Antibody Fv design against a Eubacteriales transcriptional regulator

Target, a transcriptional regulator from Eubacteriales (possibly a single domain): MYLKRLRELREDHDLKQTDIAKLLGIHQPVYSRYERGYQNIPLEHLVKLADFYQVSLDYIFERTEEK

Starting Fv, with heavy (H:) and light (L:) chains each numbered sequentially: VH: QVQLVQSGAEVKKPGSSVKVSCKASGGSISDSGISWVRQAPGQGLEWMGWISLRYRSINYAQKFQGRVIITADESSNTAYMELNSLKSEDTAVYYCAKEERERRGGGPLRNIDALAIWGQGTMVTVSS VL: DIVLTQTPLSLPVSLGDQASISCRSSQSVGDIEIFIYHHWYLQKPGQSPKLLIYKISNRASGVPDRFSGSGSGTDFTLKISRVEAEDLGVYFCSQSFLGRHFTFGAGTKLELK

The two are predicted to dock like this:
């Protein structure tokens, strides 16, 4: 599953993939695979990123269609 | 150039509520976050909270949790801050302030993560 | 809670002087330091604060190049190479977690001798 908003959130805040990997307690190549969609991100990491960025899971999944 | 224009000064009694508006022009409130910051007379700056329509998220300073409500209306390009259960120590100038996004060195747009654009301030006086 | 200590609290100058204002954070943030951003604001009498410097050293739009910011760890500095009359006012250092949870120093009043 490709979650383009993970990259957008990271770049919005001028952060490197290594910074996020450190936050999650994982190696950078693992995070890179999540961000590129080659490996599904575990739910616990996704929730931690949603809390860290202060966004909803709906935002990350591109489900924020309401206006 | 983005501008933020706030509602006018208010005089309130203790125990009442105030709702301050912050209308943006020259840009959208949806592209970056809006914070509310207050300044008591002769004092420094105190962050109250933030709303992002971009991220669909609201976050309050713990001191104000339970008393402050921050909202935004995309159609009117206006953010609001409501402060309840007013006390005399809530007498202050209340500012809205907006982040900007910028492009550095030809790269992608990024948040500056700072309060780039400020409204003119709204004096709220709480007295009996 | 992070406390930002500015020195000096009052800085009398003559026009054309160099000026330097220091800001010290009460806490080194260790591994999360990269998520903590440091900024400078100017508030002139009767006006709203104005962003000068964000993320340590980046000048905000329209800020003259006589303003520069630097620092690392817990120590941050704002410098003005040649003070002009329009630079007088109160300078606040500030810290944020990403774009949220701003804290502010008590301010440094830059004023004429």
């Amino acid at each position: 599953m490709y979650l383009k908003r993970l990259r957008e959130l990271r770049e919005d805040h001028d952060l490197k993939q290594t910074d996020i990997a450190k936050l999650l307690g994982i190696h950078q190549p693992v995070y890179s695979r999540y961000e590129r969609g080659y490996q599904n991100i575990p739910l616990e990491h996704l929730v931690k990123l949603a809390d860290f960025y202060q966004v909803s899971l709906d935002y990350i999944f591109e489900r924020t269609e309401e206006k | 150039q983005v501008q933020l224009v706030q509602s006018g000064a208010e005089v309130k009694k203790p125990g009442s509520s105030v709702k301050v508006s912050c209308k943006a022009s020259g840009g959208s409130i949806s592209d970056s976050g809006i914070s509310w910051v207050r300044q008591a007379p002769g004092q420094g700056l105190e962050w109250m909270g933030w709303i992002s329509l971009r991220y669909r998220s609201i976050n309050y300073a713990q001191k104000f949790q339970g008393r402050v409500i921050i909202t935004a209306d995309e159609s009117s390009n206006t953010a609001y801050m409501e402060l309840n259960s007013l006390k005399s120590e809530d007498t202050a100038v209340y500012y809205c302030a907006k982040e900007e996004r910028e492009r550095r060195g030809g790269g992608p747009l990024r948040n500056i993560d700072a309060l780039a654009i400020w409204g003119q301030g709204t004096m709220v006086t709480v007295s009996s | 809670d992070i406390v930002l200590t500015q020195t000096p609290l009052s800085l009398p100058v003559s026009l054309g002087d160099q000026a330097s204002i220091s800001c010290r954070s009460s806490q080194s943030v260790g591994d999360i330091e990269i998520f903590i951003y440091h900024h400078w604001y100017l508030q002139k009498p009767g006006q709203s604060p104005k962003l000068l410097i964000y993320k340590i050293s980046n000048r905000a739009s329209g800020v003259p190049d006589r303003f520069s910011g630097s620092g690392s760890g817990t120590d941050f500095t704002l410098k003005i190479s040649r003070v002009e009359a329009e630079d007088l006012g109160v300078y606040f250092c500030s810290q944020s977690f990403l774009g949220r949870h701003f804290t502010f120093g008590a301010g440094t009043k830059l004023e004429l001798k």

All structures and binding outcomes here are computed predictions, not measurements.

Mutant 1. H:Arg101Ala replaces a CDR-H3 arginine that forms a salt bridge with Asp12, on a target helix (target residues carry no prefix). Computed binding goes down sharply, and the starting design remains the baseline. The mutant cannot be placed reliably on the target, suggesting that this charge pair anchors the loop.

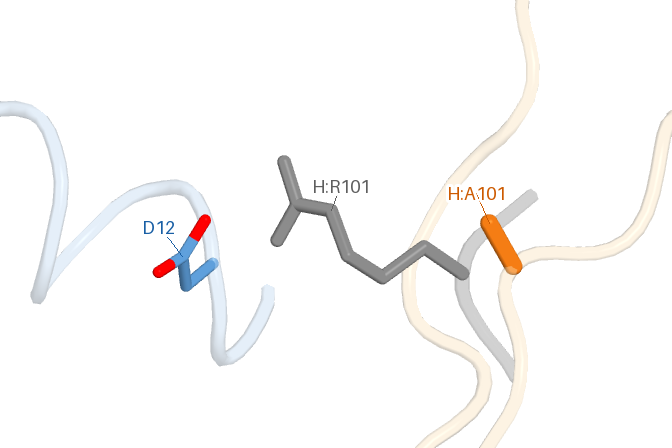
H:Arg101Ala overlaid on the earlier pose near Asp12, with the old side chain gray, the new one orange and the target blue. Dashes in these pictures mark polar contacts in a single prediction; a bond that most other predictions lack is treated as absent in the text.

Mutant 2. L:His101Asn changes a CDR-L3 residue with no stable target contact. The mutant is expected to be a much stronger binder and becomes the baseline. The asparagine makes no lasting contact either, though H:Arg110 gains a hydrogen bond to the Glu11 backbone. The effect may be indirect, and the contacts do not explain its size.

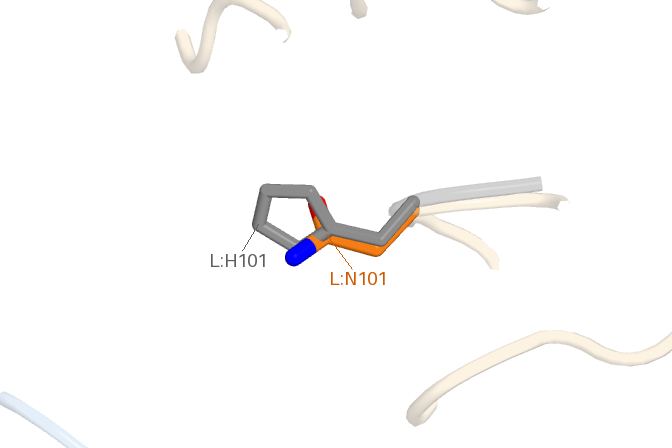
L:His101Asn, with no target residue near enough to draw.

Mutant 3. H:Arg101Asn puts a neutral amide in place of the arginine paired with Asp12. Computed binding goes down steeply, so the arginine stays. Again no dependable pose emerges. Polarity alone seems insufficient, and Asp12 probably calls for a long, positive side chain here.

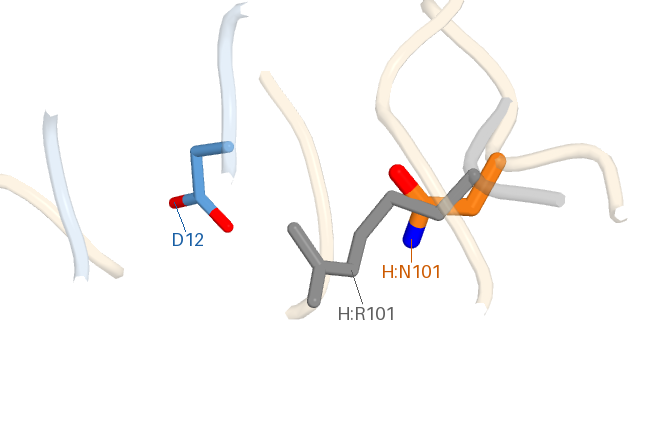
H:Arg101Asn beside target Asp12.

Mutant 4. H:Asp113Val replaces a CDR-H3 aspartate that hydrogen-bonds to His13. This is expected to be a far weaker binder and is dropped. Valine makes no stable contact. H:Tyr55 gains packing on His13, but H:Asn59 loses its hydrogen bond to Gln54, H:Arg110 its bond to the Glu11 backbone, and H:Asn111 its packing on Asp12. Such scattered losses suggest that valine disturbs how the loop sits.

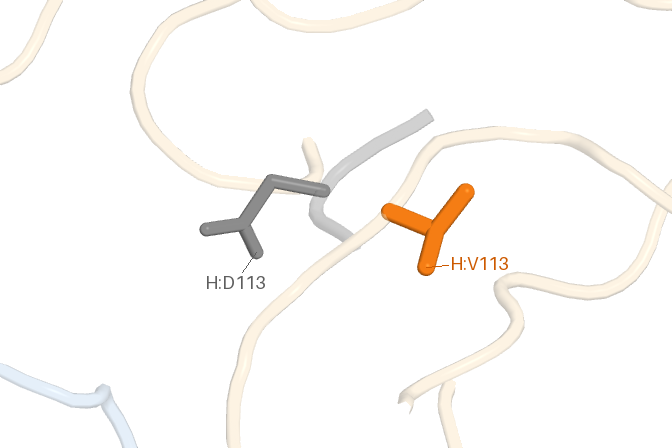
H:Asp113Val, with the old binder overlaid on the new pose and no target residue in range.

Mutant 5. H:Asn59Lys + H:Arg110Tyr + L:Ile34Arg spans three loops. In CDR-H2, H:Asn59 hydrogen-bonds to Gln54; in CDR-H3, H:Arg110 pairs with Asp14 and bonds to the Glu11 backbone; in CDR-L1, L:Ile34 grazes Asp19 and Lys22. Computed binding goes up, and all three substitutions enter the baseline. The lysine only brushes Gln54, the tyrosine packs on Asp12 and Asp14, and the new arginine forms a salt bridge with Asp19. H:Trp50 and H:Pro108 also gain packing, on Gln54 and Glu11 respectively. This mutant alone cannot apportion the credit.

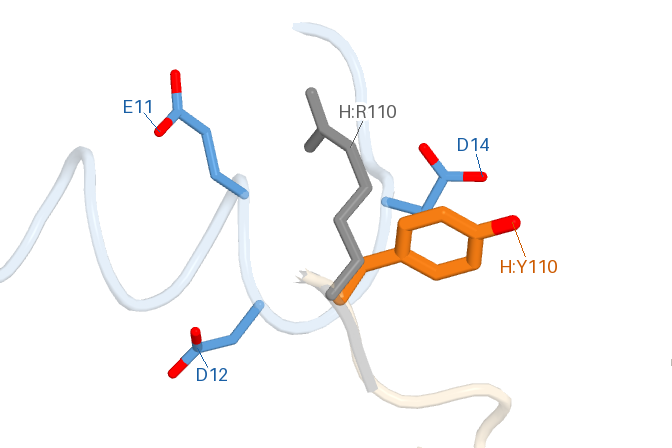
H:Arg110Tyr with target Glu11, Asp12 and Asp14.

Mutant 6. H:Arg56His alters a CDR-H2 residue that packs against Thr64 and hydrogen-bonds to its side chain and backbone. Computed binding is about level, and the baseline stands. Histidine rests on Tyr59 instead, so the Thr64 contacts appear replaceable.

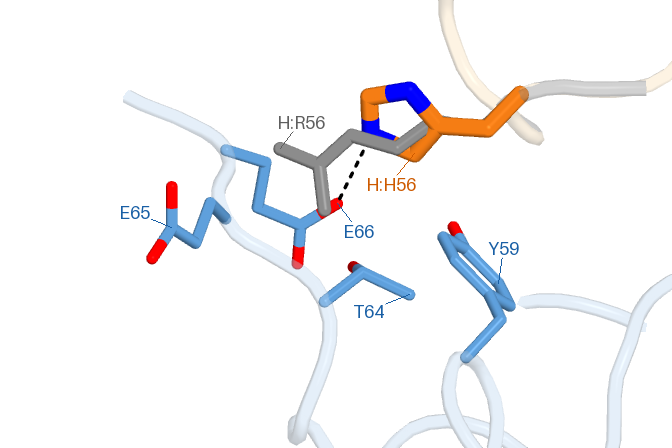
H:Arg56His near target Tyr59, Thr64, Glu65 and Glu66.

Mutant 7. H:Arg54Lys + H:Arg101Asn + L:Phe97Trp changes both arginines paired with Asp12, along with a CDR-L3 ring lying on Phe52. H:Arg54, in CDR-H2, also bonds to Tyr59 through its backbone. The combination is expected to be a weaker binder and is set aside. Lysine keeps both interactions, and tryptophan adds a hydrogen bond to the Phe52 backbone, but asparagine leaves the second salt bridge unmade. Given mutant 3, that loss is the likeliest cause.

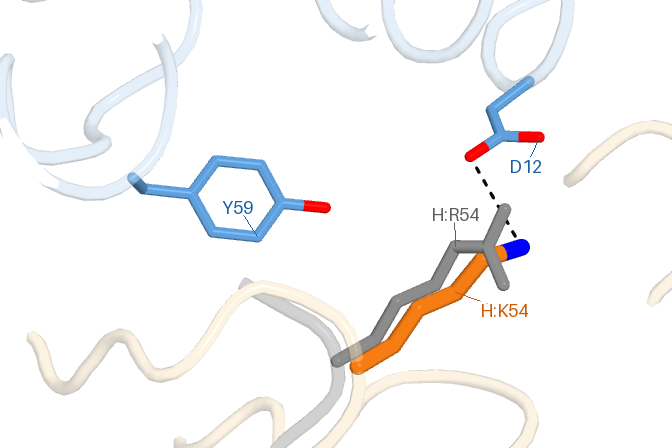
H:Arg54Lys with target Asp12 and Tyr59.

Mutant 8. H:Tyr110His swaps the ring that packs on Asp12 and Asp14 for a smaller one. Computed binding hardly moves, and tyrosine is retained. Histidine covers the same residues, suggesting that a flat ring matters more than the tyrosine hydroxyl.

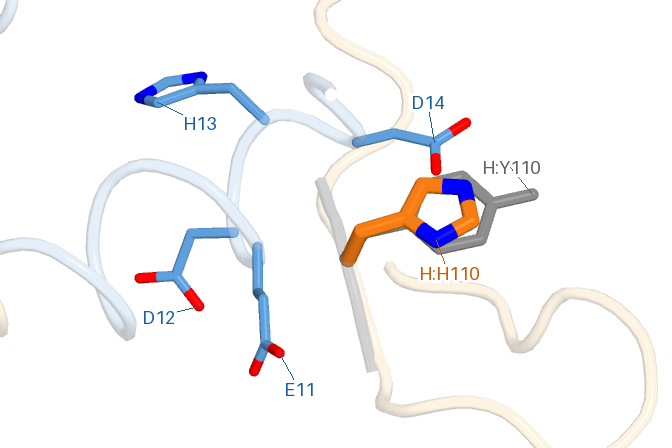
H:Tyr110His beside the target stretch from Glu11 to Asp14.

Mutant 9. H:Pro108Lys replaces a CDR-H3 proline resting against Glu11. The mutant is expected to bind about as well as the baseline and is not adopted. Lysine keeps the packing and forms a salt bridge with Glu11, but it also approaches Arg7, where repulsion may cancel the benefit.

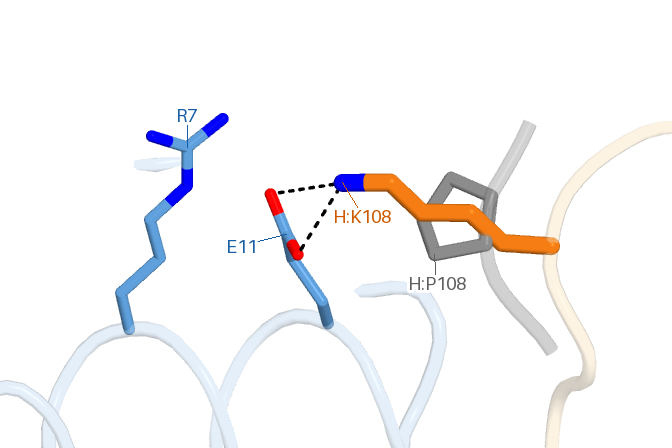
H:Pro108Lys with target Arg7 and Glu11.

Mutant 10. H:Tyr110Arg restores the original residue where tyrosine lies on Asp12 and Asp14. Computed binding goes down, so tyrosine stays. Arginine recovers its Asp14 salt bridge and its bond to the Glu11 backbone, but lacks the ring's packing. With mutant 8, this suggests that a ring suits this acidic spot better than another charge, and that tyrosine contributes to the gain in mutant 5.

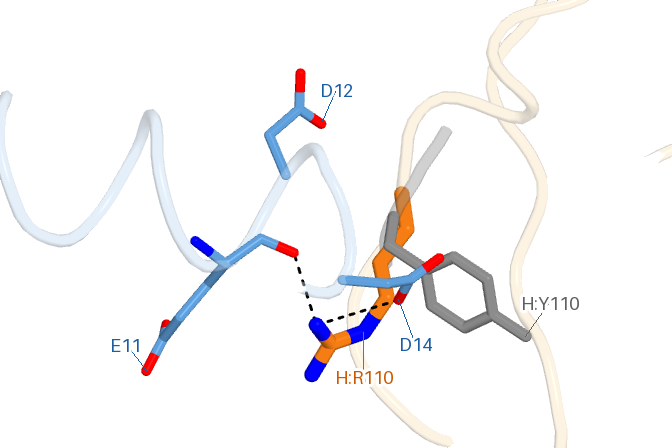
H:Tyr110Arg near target Glu11, Asp12 and Asp14.

Mutant 11. L:Leu98Arg changes a CDR-L3 leucine packed against His13 and Phe52. The result is expected to be a much weaker binder and is discarded. Its position on the target is uncertain. A long, charged side chain probably fits poorly between these rings, where nonpolar leucine can shelter from water.

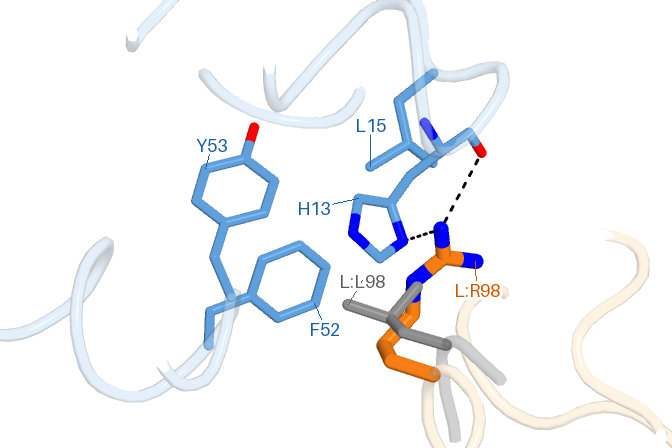
L:Leu98Arg among target His13, Leu15, Phe52 and Tyr53.

Mutant 12. H:Ser57Lys + H:Asp113Leu + L:Leu98Gln replaces a CDR-H2 serine bonded to the Gln54 backbone, the aspartate bonded to His13, and the leucine on His13 and Phe52. Computed binding goes down heavily, and none is kept. With no trustworthy pose, the cause cannot be assigned, though mutants 4 and 11 make the last two substitutions plausible suspects.

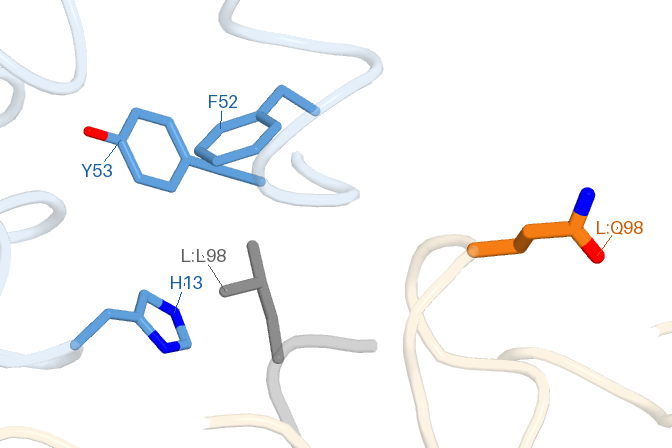
L:Leu98Gln overlaid on the earlier pose, with target His13, Phe52 and Tyr53.

Mutant 13. H:Pro108Arg returns to the proline on Glu11. Computed binding is essentially unchanged, and proline remains. Like lysine, arginine pairs with Glu11 while nearing Arg7, and H:Asn111 takes over packing on Asp12 from H:Tyr110. These trades seem to balance.

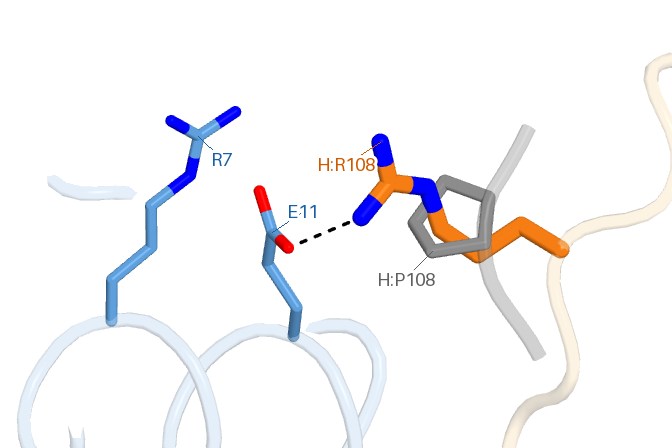
H:Pro108Arg with target Arg7 and Glu11.

Mutant 14. H:Asp113Pro puts a rigid residue in place of the aspartate bonded to His13. It is expected to be a stronger binder and becomes the baseline. Proline has no stable target contact, but H:Tyr55 gains packing on His13 and H:Arg56 on Glu66. L:Phe97 now touches Gln54, in place of H:Trp50 and L:Arg100. Valine and proline both give up the hydrogen bond, so their opposite outcomes may reflect loop shape, with proline holding CDR-H3 in a favorable conformation.

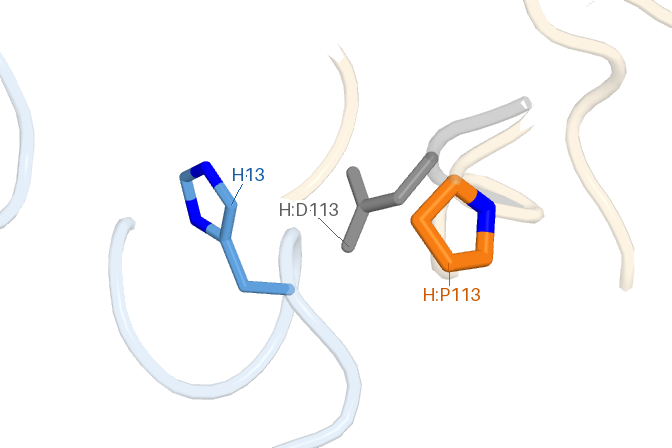
H:Asp113Pro near target His13.

Mutant 15. H:Ser57Arg enlarges the serine that hydrogen-bonds to the backbone of Gln54, in a target loop. Computed binding goes down markedly, and serine is kept. Arginine preserves the bond and adds packing on Gln54, so the contacts do not account for the drop. Its bulk may be hard to accommodate so near the target backbone.

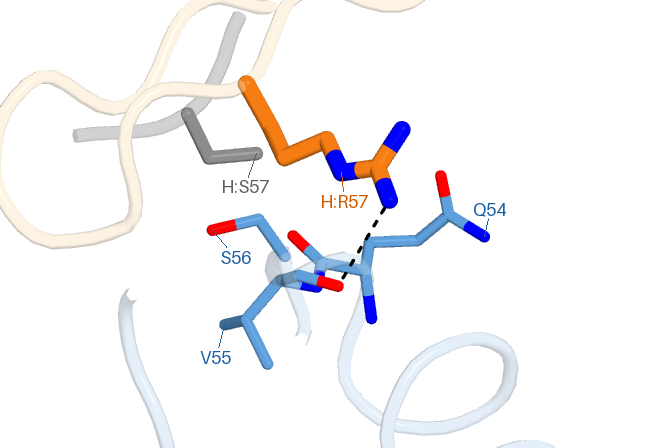
H:Ser57Arg beside target Gln54, Val55 and Ser56.

Mutant 16. H:Arg54Leu + H:Ser57Asn + L:Asp31Trp replaces an arginine paired with Asp12, the serine at Gln54, and a CDR-L1 aspartate now paired with Lys48. This mutant is expected to be a far weaker binder, and the baseline holds. Leucine just skims Tyr59, asparagine keeps the Gln54 backbone bond, and tryptophan packs on Leu23. L:Lys55 gains a salt bridge to Asp14, but that evidently does not compensate. The lost charge pairs and the larger residue at H:57 could each contribute.

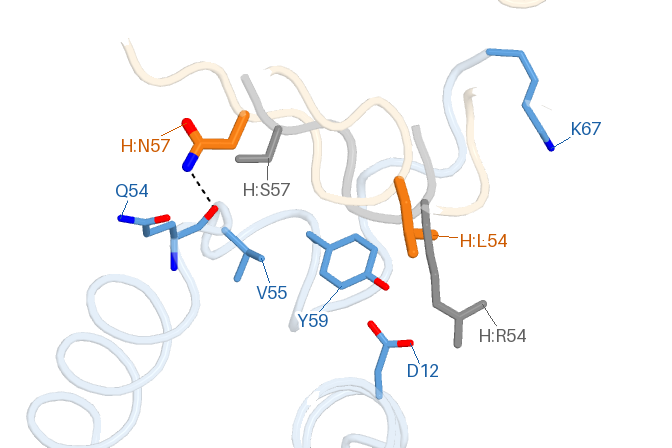
H:Arg54Leu + H:Ser57Asn with target Asp12, Gln54, Val55, Tyr59 and Lys67.

The best design is mutant 14, which carries H:Asn59Lys + H:Arg110Tyr + H:Asp113Pro + L:Ile34Arg + L:His101Asn. It has a confidently modelled interface and is expected to be a much stronger binder than the starting Fv.

Final sequence: VH: QVQLVQSGAEVKKPGSSVKVSCKASGGSISDSGISWVRQAPGQGLEWMGWISLRYRSIKYAQKFQGRVIITADESSNTAYMELNSLKSEDTAVYYCAKEERERRGGGPLYNIPALAIWGQGTMVTVSS VL: DIVLTQTPLSLPVSLGDQASISCRSSQSVGDIERFIYHHWYLQKPGQSPKLLIYKISNRASGVPDRFSGSGSGTDFTLKISRVEAEDLGVYFCSQSFLGRNFTFGAGTKLELK

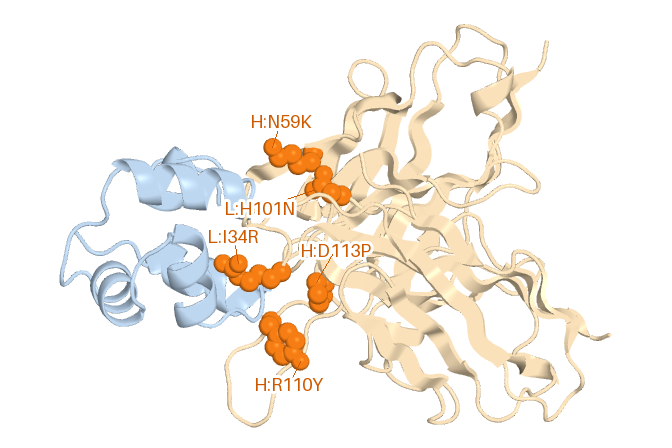
The final complex, with the target pale blue, the binder pale orange and side chains that differ from the start as orange spheres.

The predictions favor positive charge aimed at Asp12, most clearly from H:Arg101, with H:Arg54 alongside it. At Asp14, already paired with H:Arg104, they favor a tyrosine or histidine ring from H:110 over another arginine. The target's nonpolar surfaces take hydrophobic side chains: L:Leu98 on His13 and Phe52, with L:Phe97 beside it. H:Tyr55 covers Leu9, Val55 and Tyr59, and L:Phe35 covers Leu15, Leu23 and Phe52, though neither is varied here.

The models also favor a small serine at H:57 against the Gln54 backbone, proline at H:113, and asparagine at L:101, which hydrogen-bonds to Gln54 in the final complex. They argue against neutralizing H:101, putting arginine at H:57 or L:98, or putting valine at H:113. Added positive charge at H:108 brings no predicted benefit, probably because Arg7 lies so close to Glu11.